# Reading an antibody–ferredoxin interface through its mutations

The target was a bacterial ferredoxin, one of a family of small iron–sulfur proteins that carry electrons.

Target sequence: MSIQKTPVIDLGCCNQCGVCIDVAPHVFKINDAGYVDILSLDSYEDDEDILEAVKNCPKDCISWE

Starting antibody Fv: VH: EVQLVQSGAEVKKPGASVKVSCKASGYTFTHFIMHWVRQAPGQGLEWIGYIWPYSGTTYYRRKFQGRVTMTADTSTSTVYMELSSLRSEDTAVYYCARFEVSEIAFPYWGQGTLVTVSS VL: DVQVTQSPSSLSASVGDRVTITCRSSQSALGYQGKDLLSWYLHKPGKAPQLLIYEGSNRASGVPDRFSGSGSGTDFTLTISSLQPEDFATYYCQQADESGITFGQGTKVEIK

The site on the target included a loop spanning Leu11 to Gly18, the helical residues Ile21 and Asp22, and a stretch from Ile30 to Tyr35 that turns at Asp32 and Ala33. Numbering runs sequentially along each chain and follows no antibody convention. All structures and outcomes here were predicted by a model, and none was tested experimentally. Each variant was compared with its parent, the best design up to that point.

## 1. Heavy-chain Phe99Leu

Carrying heavy-chain Phe99Leu, the binder was predicted to attach about as firmly as the parent. In CDR-H3, leucine lay against target Gly34 and Tyr35 just as phenylalanine had, suggesting that this contact did not require an aromatic ring. The parent was kept.

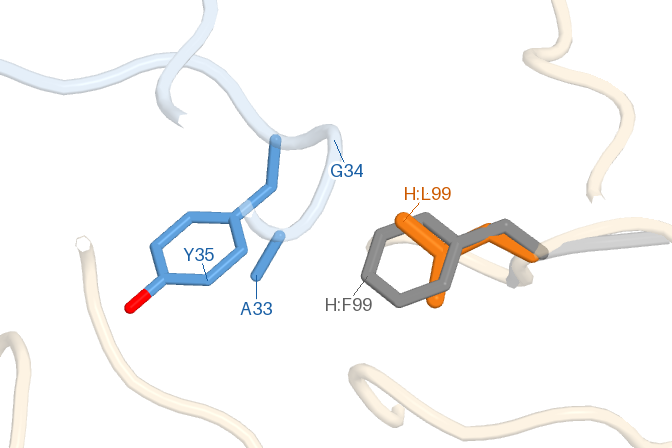
Heavy-chain Phe99Leu, with the old side chain gray, the new one orange, and target Ala33, Gly34 and Tyr35 blue. Here and below, any dashes link polar atoms that lie close in one sampled model; the text goes by what most predictions agree on, which may be fewer bonds.

## 2. Heavy-chain Ile33Thr and His35Tyr

In this binder, heavy-chain Ile33Thr and His35Tyr boosted predicted binding. Both lie in CDR-H1. Isoleucine had rested on target Ile30 and Gly34, whereas threonine hydrogen-bonded to Gln16 and the Gly34 backbone. Tyrosine kept histidine's hydrogen bond to the target Ala33 backbone and added one to Gly34.

Nearby, light-chain Glu98 gained a backbone hydrogen bond with target Ala33 but came close to the similarly charged Asp37, and heavy-chain Phe99 lost contact with target Gly34. Hydroxyl groups plausibly suited the exposed backbone here, though neither mutation was tested alone. This variant became the parent.

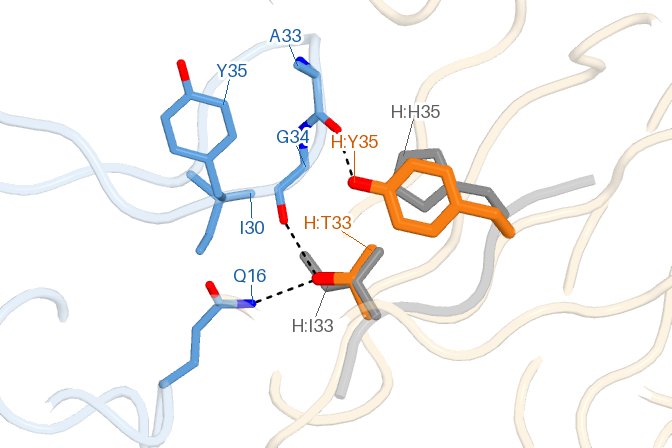
Heavy-chain Ile33Thr and His35Tyr with target Gln16, Ile30, Ala33 and Gly34.

## 3. Heavy-chain Thr33Tyr

With heavy-chain Thr33Tyr, predicted affinity fell sharply. Threonine had hydrogen-bonded to target Gln16 and Gly34, and a large ring may not have fitted between them. The variant could not be placed reliably on the target, so its contacts were unknown. Threonine stayed.

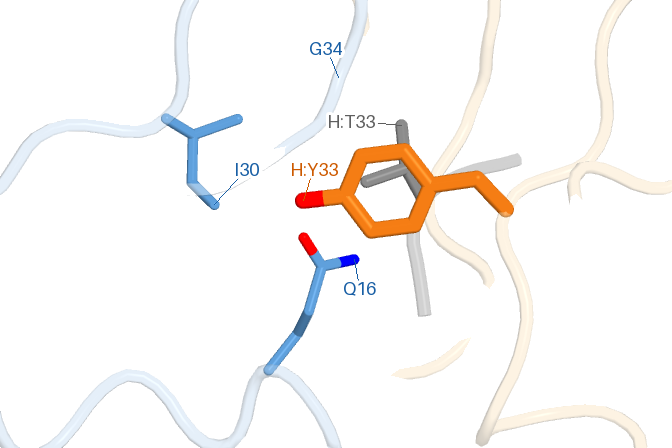
Heavy-chain Thr33Tyr with target Gln16, Ile30 and Gly34.

## 4. Heavy-chain Tyr35Met

For heavy-chain Tyr35Met, the computed binding outlook was about neutral. Methionine made no consistent contact, giving up tyrosine's hydrogen bonds to target Ala33 and Gly34. Light-chain Glu98 also lost its bond to target Ala33, while heavy-chain Phe99 regained contact with Gly34. The tyrosine's bonds therefore seemed dispensable, but the parent was kept.

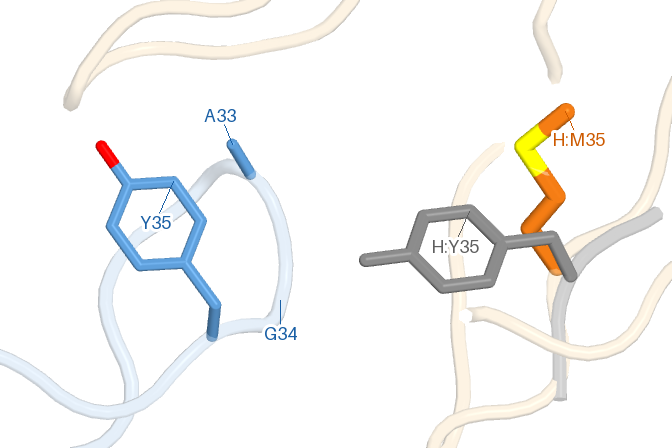
Heavy-chain Tyr35Met with target Ala33, Gly34 and Tyr35.

## 5. Heavy-chain Tyr50Leu and Ser102Trp

Carrying heavy-chain Tyr50Leu and Ser102Trp, the binder was expected to attach far less firmly. In CDR-H2, the tyrosine had covered target Ile30 and Asp32 through Gly34 while hydrogen-bonding to the Asn31 backbone. In CDR-H3, the serine had sat against target Gly12 and shared a backbone hydrogen bond with Leu11.

No dependable model of the complex emerged. Losing the broad ring, crowding the target loop, or both could have been responsible. Neither mutation was retained.

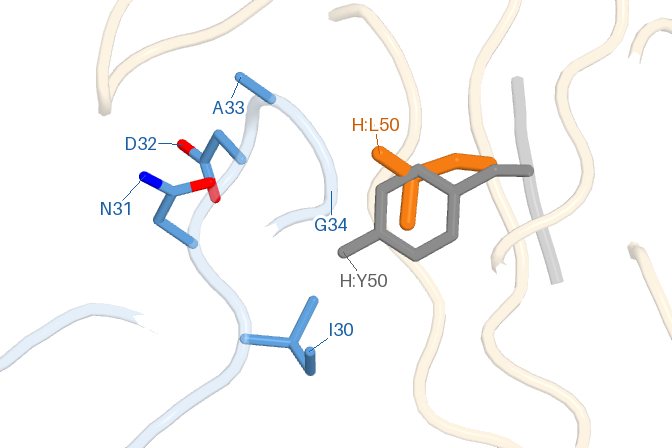
Heavy-chain Tyr50Leu with target Ile30 through Gly34.

## 6. Heavy-chain Phe99Tyr and light-chain Ser99Tyr

In this binder, heavy-chain Phe99Tyr with light-chain Ser99Tyr greatly reduced predicted binding. The phenylalanine had contacted target Tyr35, while the CDR-L3 serine had only grazed Asp32 and Ala33. Added bulk or a buried hydroxyl might have interfered, but the modelled arrangement was too uncertain to tell. The pair was dropped.

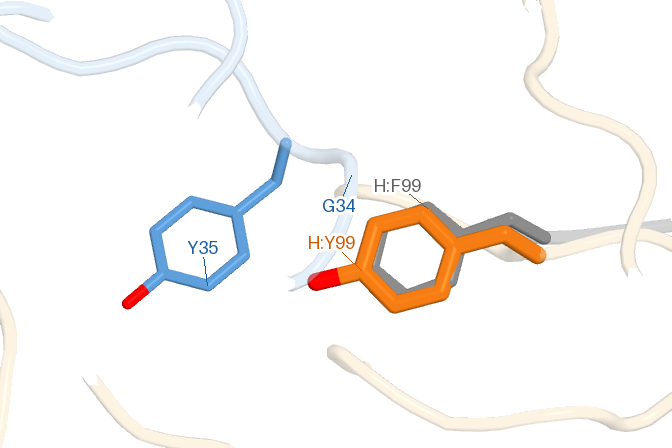
Heavy-chain Phe99Tyr with target Gly34 and Tyr35.

## 7. Heavy-chain His31Ser and Trp52Ser

With heavy-chain His31Ser and Trp52Ser, expected affinity decreased steeply. The CDR-H1 histidine had lain against target Gln16 and Cys17, and the CDR-H2 tryptophan had spanned Gln16, Gly18, Ile21 and Ile30. Two small serines probably could not cover that surface, although there was no trustworthy structure to confirm it. The parent stood.

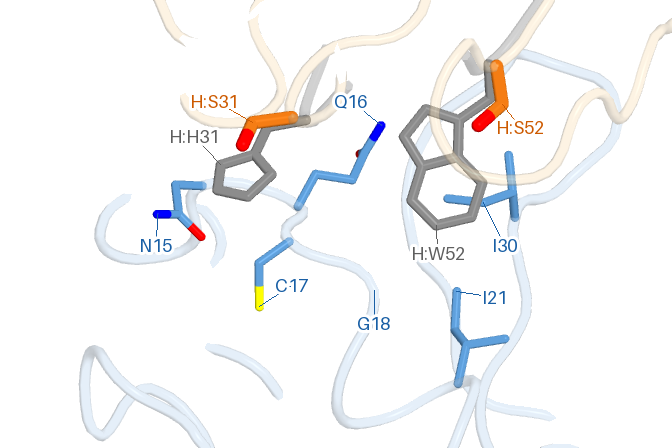
Heavy-chain His31Ser and Trp52Ser, overlaid on the parent's pose, with target Asn15 through Gly18, Ile21 and Ile30.

## 8. Heavy-chain Phe32Ser

For heavy-chain Phe32Ser, the predicted binding outlook was positive. This CDR-H1 phenylalanine had only brushed target Asn15, and serine made no lasting contact. Light-chain Glu98 lost both its backbone bond to target Ala33 and its unfavorable proximity to Asp37. These contacts did not clearly explain the gain. The variant became the parent.

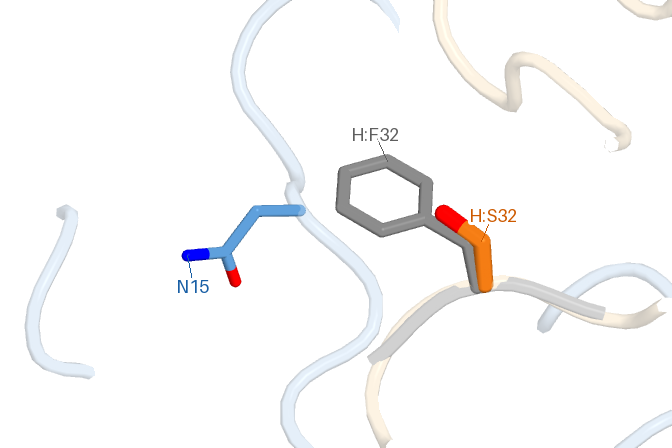
Heavy-chain Phe32Ser with target Asn15.

## 9. Heavy-chain Ile104Tyr and light-chain Gly100Ile

Carrying heavy-chain Ile104Tyr and light-chain Gly100Ile, the binder was predicted to attach much more weakly. The CDR-H3 isoleucine had leaned on target Tyr35, and the CDR-L3 glycine had skimmed Asp32 and Ala33. Both mutations added bulk, and replacing glycine can also strain a loop. With no reliable placement of the variant, the cause remained open. Both were discarded.

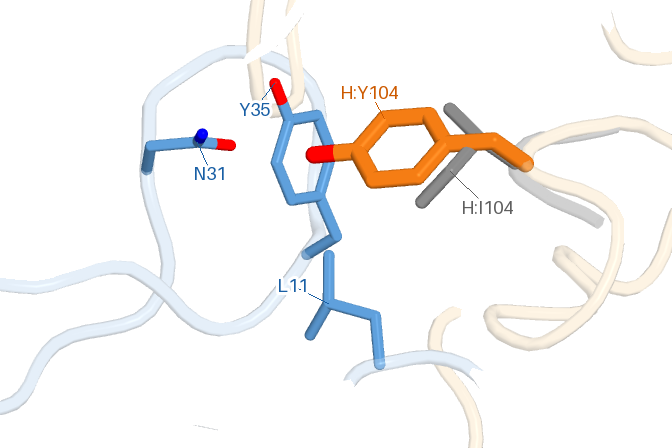
Heavy-chain Ile104Tyr, overlaid on the parent's pose, with target Leu11, Asn31 and Tyr35.

## 10. Light-chain Glu98Asp

In this binder, light-chain Glu98Asp left predicted binding essentially unaltered. The CDR-L3 glutamate had touched target Asn31 and shared a backbone hydrogen bond with Asp32, whereas the shorter aspartate hardly reached Asp32. Those contacts apparently contributed little. The parent was kept.

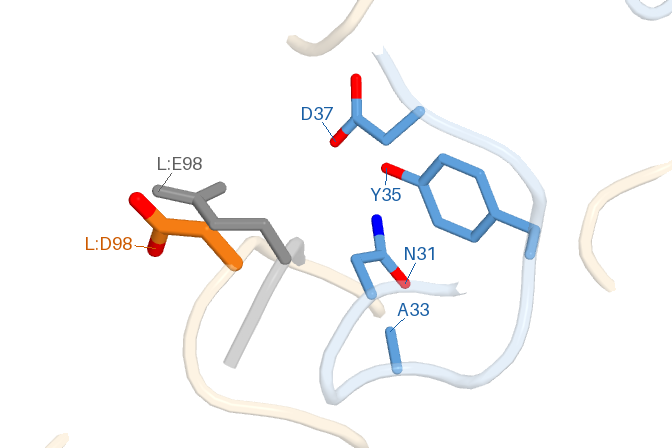
Light-chain Glu98Asp with target Asn31, Ala33, Tyr35 and Asp37.

## 11. Heavy-chain His31Leu

With heavy-chain His31Leu, modelled affinity decreased. Histidine had contacted target Asn15, Gln16 and Cys17, but leucine reached only Cys17, and heavy-chain Thr33 lost its hydrogen bond to target Gln16. A flat, polar ring probably matched this amide-bearing loop better than a branched hydrocarbon did. Histidine stayed.

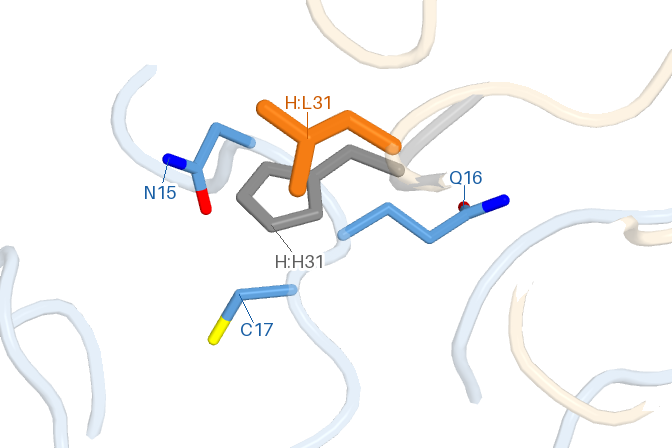
Heavy-chain His31Leu with target Asn15, Gln16 and Cys17.

## 12. Light-chain Glu98His

For light-chain Glu98His, the computed binding outlook was roughly neutral. Histidine preserved the contacts with target Asn31 and Asp32 and added a backbone hydrogen bond with Ala33. Since glutamate, aspartate and histidine fared alike, this position seemed to depend little on charge. The parent was unchanged.

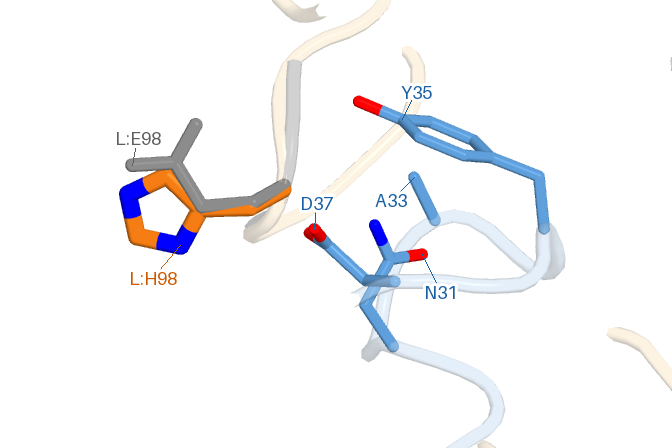
Light-chain Glu98His with target Asn31, Ala33, Tyr35 and Asp37.

## 13. Heavy-chain Tyr35His and Phe99Leu

Carrying heavy-chain Tyr35His and Phe99Leu, the binder was expected to attach more firmly. The restored histidine only grazed target Ala33 and Gly34, where tyrosine had made hydrogen bonds. Leucine contacted both target Gly34 and Tyr35, where phenylalanine had reached only Tyr35.

Target Gln16 lost its hydrogen bond to heavy-chain Thr33 but gained one from the heavy-chain His31 backbone, plus contact with heavy-chain Val101. Light-chain Leu37 settled against target Tyr35. Because Phe99Leu had been neutral in variant 1, the gain may have reflected how neighboring residues fitted together. Both mutations were carried forward.

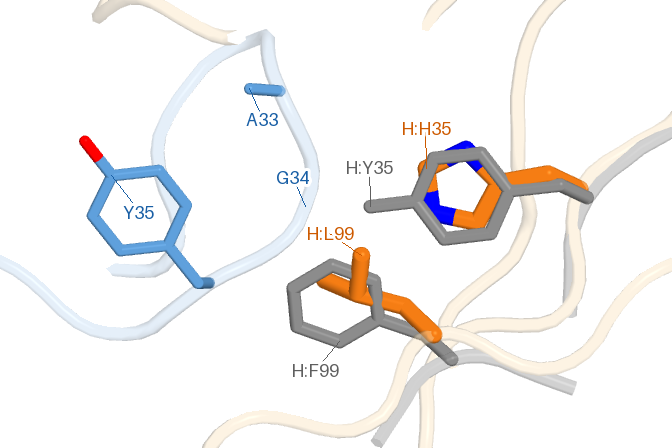
Heavy-chain Tyr35His and Phe99Leu with target Ala33, Gly34 and Tyr35.

## 14. Light-chain Ser99Asn

In this binder, light-chain Ser99Asn made little difference to predicted binding. Serine and asparagine each made only glancing contact with target Asp32, consistent with an edge position that accepts small polar residues. The parent was kept.

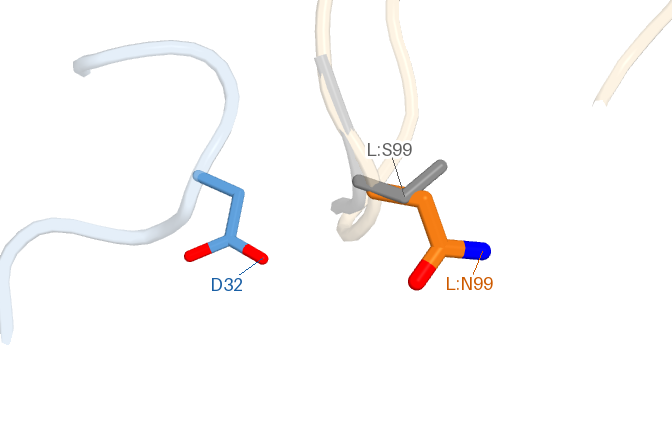
Light-chain Ser99Asn with target Asp32.

## 15. Light-chain Ser99Lys and Ile101Arg

With light-chain Ser99Lys and Ile101Arg, predicted affinity dropped greatly. Lysine, like serine, scarcely met target Asp32. Arginine kept isoleucine's contact with target Ala33 and added a hydrogen bond to its backbone.

However, heavy-chain Tyr50 lost contact with target Ala33, heavy-chain Trp52 lost target Gln16, and light-chain Glu98 lost its backbone bond with target Asp32. The long, positive side chains in CDR-L3 may have disturbed the surrounding fit without gaining a salt bridge. Neither was retained.

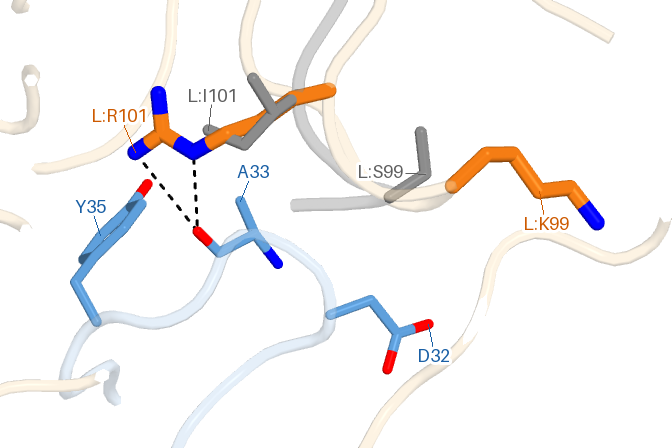
Light-chain Ser99Lys and Ile101Arg with target Asp32, Ala33 and Tyr35.

## The best design and what the target wants

Variant 13 was the best overall, with far better predicted binding than the start. It differed by heavy-chain Phe32Ser, Ile33Thr and Phe99Leu, since heavy-chain position 35 had returned to histidine.

Final sequence: VH: EVQLVQSGAEVKKPGASVKVSCKASGYTFTHSTMHWVRQAPGQGLEWIGYIWPYSGTTYYRRKFQGRVTMTADTSTSTVYMELSSLRSEDTAVYYCARLEVSEIAFPYWGQGTLVTVSS VL: DVQVTQSPSSLSASVGDRVTITCRSSQSALGYQGKDLLSWYLHKPGKAPQLLIYEGSNRASGVPDRFSGSGSGTDFTLTISSLQPEDFATYYCQQADESGITFGQGTKVEIK

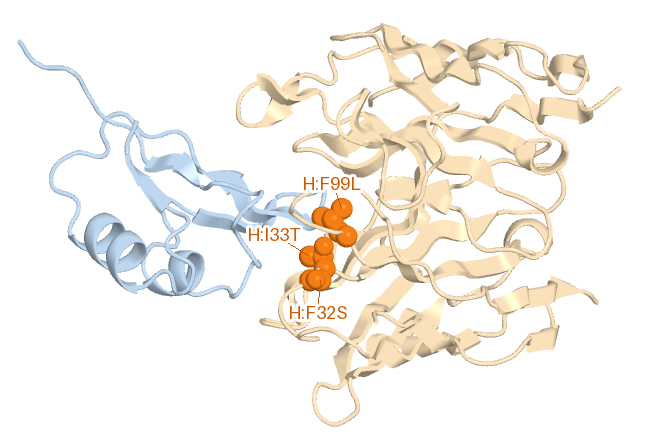
The final complex, with the target pale blue, the binder pale orange, and side chains that differ from the start as orange spheres.

The predictions favored an interface carried mainly by the heavy chain: a polar ring at position 31, a small hydroxyl-bearing residue at 33, and a hydrophobic one such as leucine at 99. Serine was preferred to phenylalanine at heavy-chain 32, for unclear reasons. They also supported keeping heavy-chain Tyr50 and Trp52 aromatic, Ser102 small and Ile104 aliphatic, though these were changed only in pairs. Heavy-chain Tyr54 and light-chain Tyr32 hydrogen-bonded to target Asp22 and the Ile9 backbone, respectively, but were never varied.

Heavy-chain 35 and light-chain 98 tolerated several side chains, and extra hydrogen bonds there did not reliably help. The predictions argued against tyrosine at heavy-chain 33 and leucine at heavy-chain 31. On the evidence of paired mutations, they also favored keeping added bulk and positive charge away from light-chain 99 to 101, which faced the target's turn at Asp32 and Ala33.